# Mutating a minibinder against a Nocardiaceae anti-sigma factor

The target is an anti-sigma factor from Nocardiaceae, or possibly one domain of it.

Target sequence: MQADATSEVSLSPSGTTPAVTVTVAARHDQLTILRMLTELVAMRNNCTLDQAADLKLAVDQICTLLISSAAPDTEVSCRYTTVDDTFTITLTAFTVGEWYPEQGSLEWRILSALADSIAIDQQPGASGGATESTVTICTRKLV

Starting binder: MSEFEEDVAFIAENIDEVEELGEREDVAFMLRVIARARFEVTEEQARRFRELVRRFREARRRRRQ

In silico complex, binder last:
């Protein structure tokens, strides 16, 4: 580890918190890590207790779907960012086929109630049958 | 089946009307309770959910008269 001890520095805050990113294998037994980390990070970023619980459920549901459709030997990446009063969770995975709930379904309506917005983006994989799926979950903090 | 499971099925079968007739915050609460059922709901959450379902049944009944 070549640590550059000069810490980057002082990036003193400018209203944003440094991003946190975790990457786990796309396996069902990794969901506990994502659930616990989501709740912890949301609380550290001044989400209310109810918001953190709701985000934990949203991440659990979405990651269950992503993992069920994940291409073999791939990972799920979860990135947490805060800009101003918005806490954002970005999930990325490589999926095969359609994995997300139909708009208007009960499942989608439940997800939509857990956060202020949830957006799904899919990009074709470079060489393959897998698609890079990105889910962006935003919640406006009620500090 | 349990009363809670019956209420969940009822809300799911009527979700469009639930969203039309219910207050947005109440509908969101009911949906969050349904989402949490995979872990555990508190007694207070269950009590409030039952009350909201009762109000929805009454509103739906009044509309259909």
């Amino acid at each position: 580890m070549q640590a550059d001890a000069t810490s980057e520095v002082s990036l003193s805050p400018s209203g944003t918190t440094p991003a946190v990113t975790v990457t786990v294998a796309a396996r069902h037994d990794q969901l506990t890590i994502l659930r616990m980390l989501t709740e912890l990070v949301a609380m550290r970023n001044n989400c209310t207790l109810d918001q953190a619980a709701d985000l934990k459920l949203a991440v659990d549901q979405i990651c269950t779907l992503l993992i069920s459709s994940a291409a073999p030997d791939t990972e799920v990446s979860c990135r947490y960012t805060t800009v101003d009063d918005t806490f954002t969770i970005t999930l990325t995975a490589f999926t095969v086929g359609e994995w997300y709930p139909e708009q208007g379904s009960l499942e989608w309506r439940i997800l939509s109630a857990l956060a202020d917005s949830i957006a799904i983006d899919q990009q074709p994989g470079a060489s393959g049958g897998a698609t890079e799926s990105t889910v962006t979950i935003c919640t406006r903090k009620l500090v | 089946m349990s009363e809670f499971e019956e209420d969940v099925a009822f809300i799911a079968e009527n979700i469009d009307e639930v969203e039309e007739l219910g207050e947005r915050e109440d509908v969101a609460f009911m949906l969050r309770v349904i989402a949490r059922a995979r872990f555990e709901v508190t007694e207070e959450q269950a009590r409030r959910f039952r009350e909201l379902v009762r109000r929805f049944r009454e509103a739906r009944r009044r509309r259909r008269q």

All structures and binding changes here come from computational prediction, and none has been measured.

## Arg36Ile

Arg36, on the binder's second helix, forms a salt bridge with target Asp54 and lies against Leu57. With isoleucine there, computed binding goes down, so arginine stays. The mutant cannot be placed reliably; perhaps a branched hydrophobic side chain fits poorly beside the aspartate.

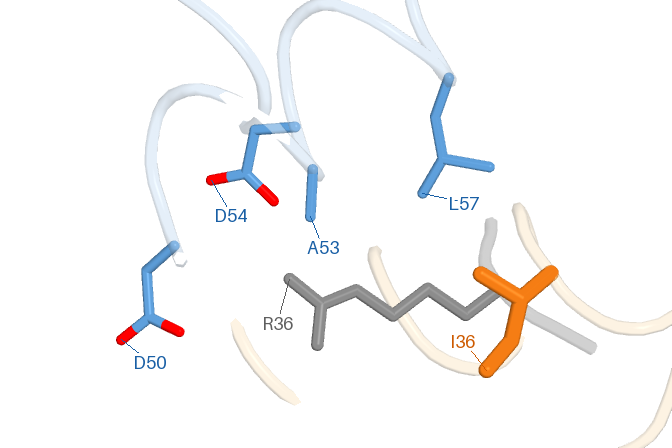
Arg36Ile, with the old side chain gray, the new one orange, and target Asp50, Ala53, Asp54 and Leu57 blue. The close-ups each come from a single predicted structure, whose polar contacts are dashed; a bond that most other predictions lack is treated as absent in the text.

## Glu6Arg + Ala12Ser

On the binder's first helix, Glu6 has no consistent target contact and Ala12 grazes target Leu106. This mutant scores above the start and becomes the best design so far. Arg6 and Ser12 behave like the residues they replace, so the contacts do not explain the gain.

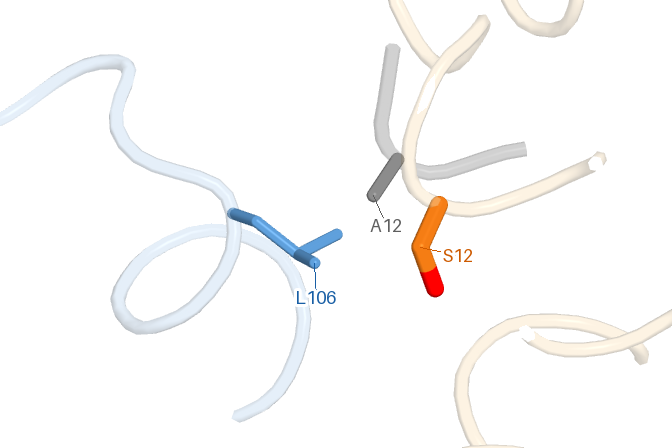
Ala12Ser beside target Leu106.

## Ile15Val

Binder Ile15 rests against target Leu106 and Arg109. Valine leaves predicted binding essentially unchanged, and isoleucine is retained. Val15 reaches the same partners, suggesting that the extra carbon matters little here.

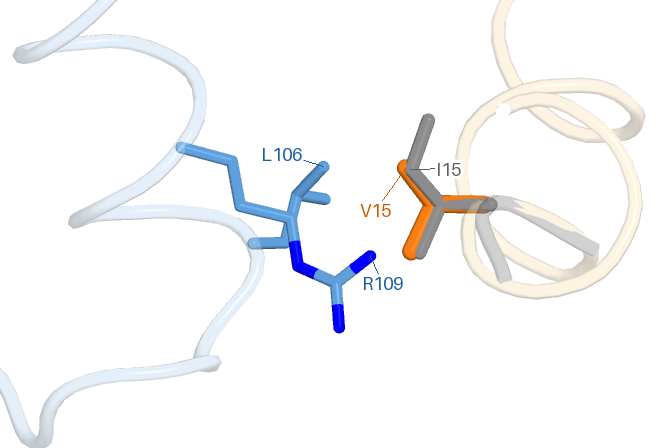
Ile15Val with target Leu106 and Arg109.

## Glu19His + Ile34Asn

Binder Glu19 lies along target Arg109 and pairs with its charge, while binder Ile34 brushes target Ile110. Predicted affinity falls sharply, and both mutations are dropped. No clear binding mode emerges. Losing the acid, putting asparagine in a helix, or both could be responsible.

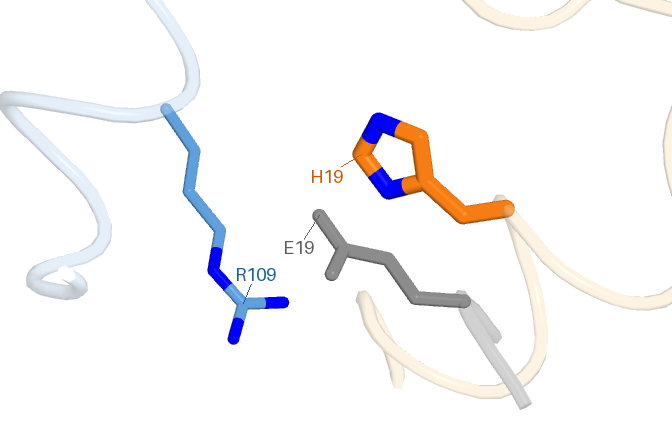
Glu19His beside target Arg109.

## Glu19Tyr

Here Glu19, the binder's partner for target Arg109, changes alone. The mutant scores far below the best design so far, and its placement is uncertain. A bulky, neutral ring is probably a poor substitute for a carboxylate next to arginine.

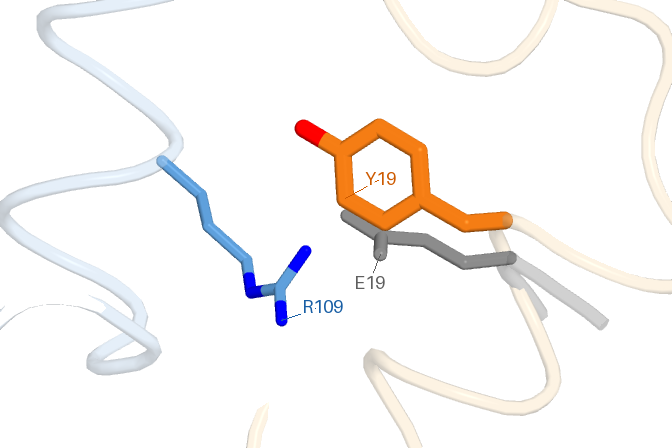
Glu19Tyr beside target Arg109.

## Ala28Ser + Arg38Lys

Binder Ala28 just reaches target Ala113, and binder Arg38 forms a salt bridge with target Asp60. Computed binding goes up substantially, and both mutations are carried forward. Ser28 still only skims Ala113, and Lys38 has no persistent partner in this model. The contacts offer no explanation, and neither mutation can be credited alone.

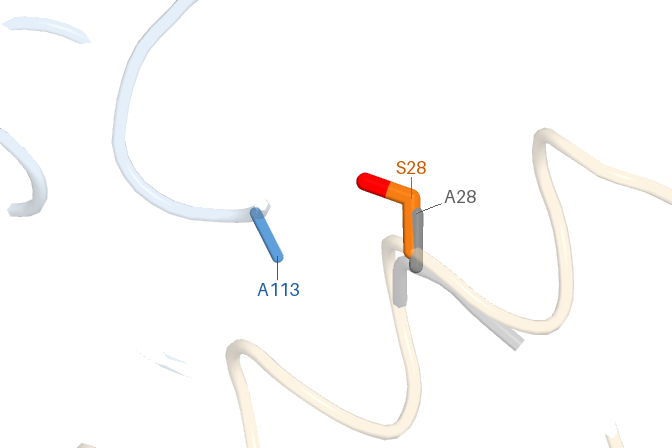
Ala28Ser near target Ala113.

## Ile15Val + Glu19Asp

Both binder side chains get shorter: Ile15, which meets target Leu106 and Arg109, and Glu19, which pairs with that arginine. Predicted binding is reduced, so neither change is kept. Val15 holds its contacts, while Asp19 keeps the salt bridge but no longer lies along Arg109. Trimming both may leave the arginine less well supported.

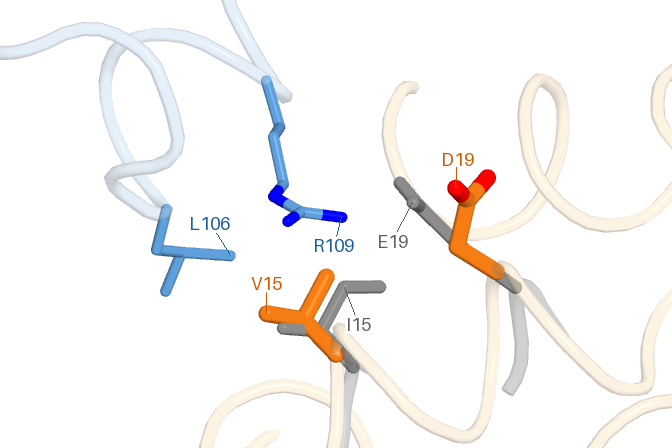
Ile15Val + Glu19Asp with target Leu106 and Arg109.

## Arg36Ala

In the best design so far, Arg36 hydrogen-bonds to the backbone of target Asp50, besides contacting Asp54 and Leu57. Predicted affinity rises with alanine, which is carried forward. Ala36 only grazes Leu57, but binder Phe39 now also leans on target Arg35 and Asp60. A small residue may let the helix settle in a way that neither arginine nor isoleucine allows.

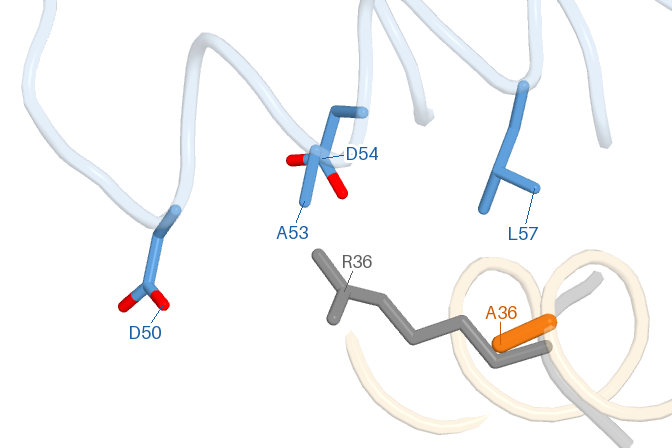
Arg36Ala with target Asp50, Ala53, Asp54 and Leu57.

## Arg32Tyr + Ala35Ile

Binder Arg32 pairs with target Asp54 and lies against Ala113 and Leu114; binder Ala35 also meets Leu114. The combination is predicted to be very damaging and is discarded. It yields no dependable docking geometry. The lost salt bridge and crowding near Leu114 are both plausible causes.

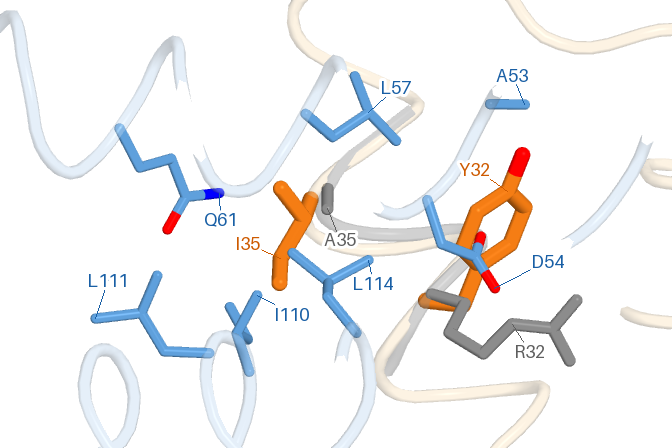
Arg32Tyr + Ala35Ile overlaid on the earlier design's pose, with target residues including Asp54, Leu57 and Leu114.

## Asp16Asn + Glu19Lys

Binder Asp16 and Glu19 each form a salt bridge with target Arg109. Computed binding goes down steeply, leaving the best design so far in place. The complex is poorly defined, probably because neutralizing one acid and reversing the other's charge turns attraction to the arginine into repulsion.

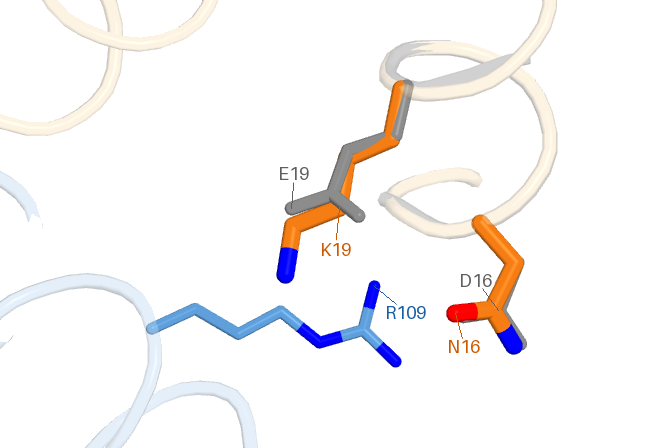
Asp16Asn + Glu19Lys overlaid on the earlier design's pose, beside target Arg109.

## Ala35Tyr + Ala36Phe

Aromatic rings replace binder Ala35, which sits against target Leu114, and binder Ala36, which brushes target Leu57. This mutant scores far below the best design so far and has no convincing bound arrangement. The helix likely runs too close to the target to accommodate both rings.

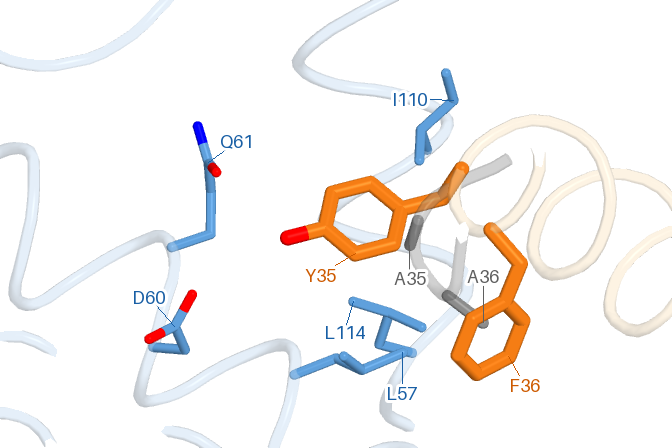
Ala35Tyr + Ala36Phe with target Leu57, Asp60, Gln61, Ile110 and Leu114.

## Ile15Trp

Tryptophan takes the place of binder Ile15, against target Leu106 and Arg109. Predicted binding is greatly reduced, so isoleucine stays. Trp15 keeps only Leu106, and binder Arg32 loses its packing against target Asp54 and Ala113. The large ring seems to disturb the seating of the neighboring helix too.

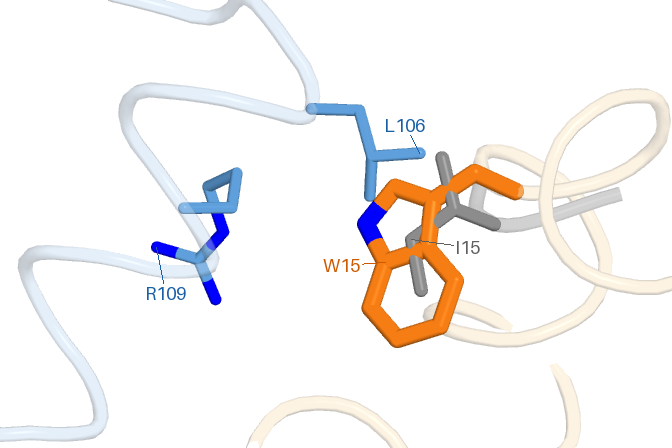
Ile15Trp with target Leu106 and Arg109.

## Glu19Asp

Binder Glu19, alongside target Arg109, is now shortened on its own. The change is predicted to be tolerated, with no real gain, and is not adopted. Asp19 makes only glancing contact with Arg109, so nearby negative charge may matter more than close packing. The earlier loss with Ile15Val could reflect either the combination or the different background.

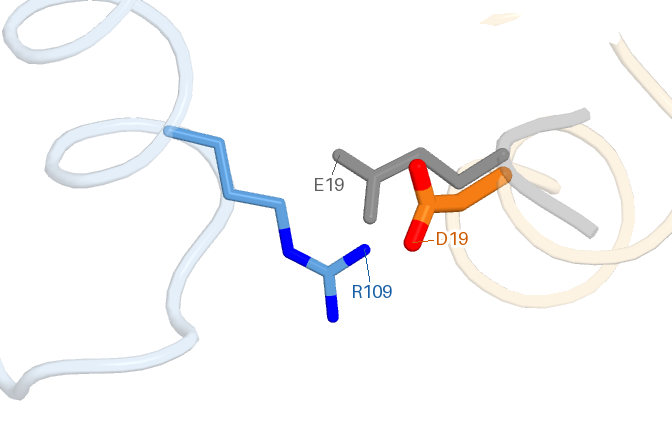
Glu19Asp beside target Arg109.

## Ser28Arg + Ala35Trp

Binder Ser28 lightly touches target Ala113, and binder Ala35 is tucked against target Leu114. Predicted affinity falls a long way, and both mutations are set aside. The binder's position is unresolved. Crowding at position 35 would fit the other mutants that enlarge it, although Arg28 could also contribute.

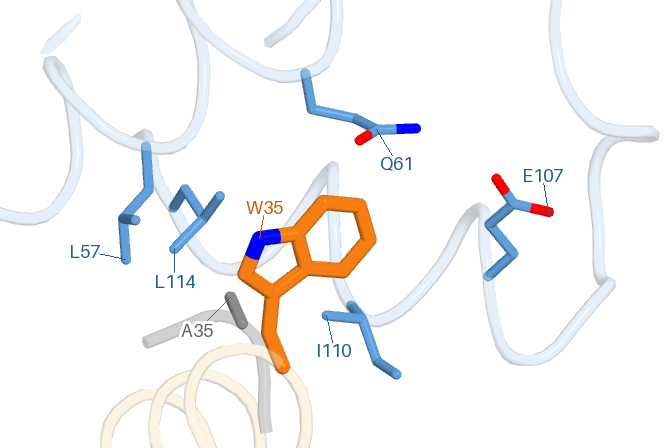
Ala35Trp with target Leu57, Gln61, Glu107, Ile110 and Leu114.

## Ala36Leu + Lys38Met

Binder Ala36 skims target Leu57, and in the best design so far Lys38 does form a salt bridge with target Asp60. This pair is predicted to be highly damaging and is not kept. Without a trustworthy structure, I can only suspect renewed bulk at 36, lost charge at 38, or both.

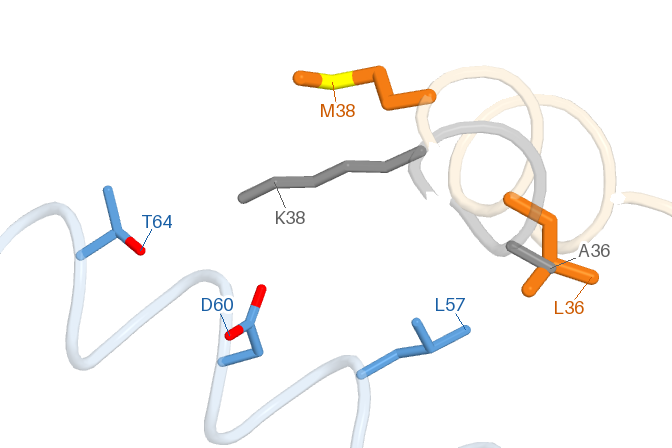
Ala36Leu + Lys38Met with target Leu57, Asp60 and Thr64.

## Ile15Phe + Lys38Gln

Binder Ile15 spans target Leu106 and Arg109, while binder Lys38 pairs with target Asp60. Computed binding goes down markedly, and the mutant is dropped. Phe15 retains only Arg109, and Gln38 trades the salt bridge for a faint contact with target Thr64.

Binder Ser12, Ile34 and Ala36 close onto target Leu106, Ile110 and Leu57, respectively. However, binder Glu19 and Leu31 lose their packing against Arg109, as does binder Arg32 against target Ala113. The interface appears to shift into a poorer fit, for which either mutation could be responsible.

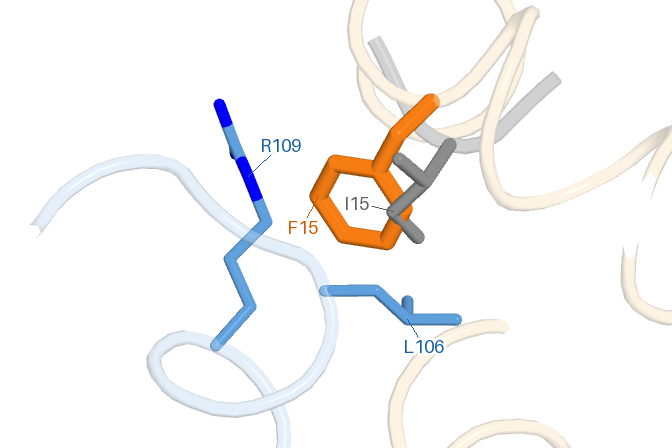
Ile15Phe with target Leu106 and Arg109.

## The final design and what the target wants

The best design overall is Glu6Arg + Ala12Ser + Ala28Ser + Arg36Ala + Arg38Lys. It scores far above the start, and its interface is predicted with confidence.

Final binder: MSEFERDVAFISENIDEVEELGEREDVSFMLRVIAAAKFEVTEEQARRFRELVRRFREARRRRRQ

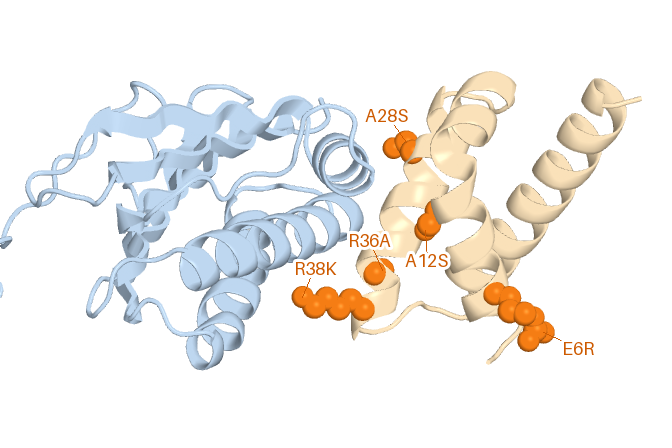
The final complex, with the target pale blue, the binder pale orange, and side chains that differ from the start as orange spheres.

The predictions favor a binder that surrounds target Arg109 with acids at positions 16 and 19 and a modest aliphatic residue at 15, which also meets target Leu106. Valine at 15 and aspartate at 19 are tolerated separately. Every mutant with an aromatic at 15, or without an acid at 19, scores much lower.

On the second helix, the modelled interface uses Leu31 against target Arg109, Ile110 and Ala113, and Phe39 against target Arg35, Leu57 and Asp60; neither binder residue is varied in these mutants. Positive side chains, binder Arg32 and Lys38, complement target Asp54 and Asp60 and look worth preserving.

Between them, the predictions favor alanine at binder positions 35 and 36. Bulk is best avoided at both, though the evidence at 35 comes only from double mutants. At 36, a small side chain is predicted to be worth more than arginine's salt bridge.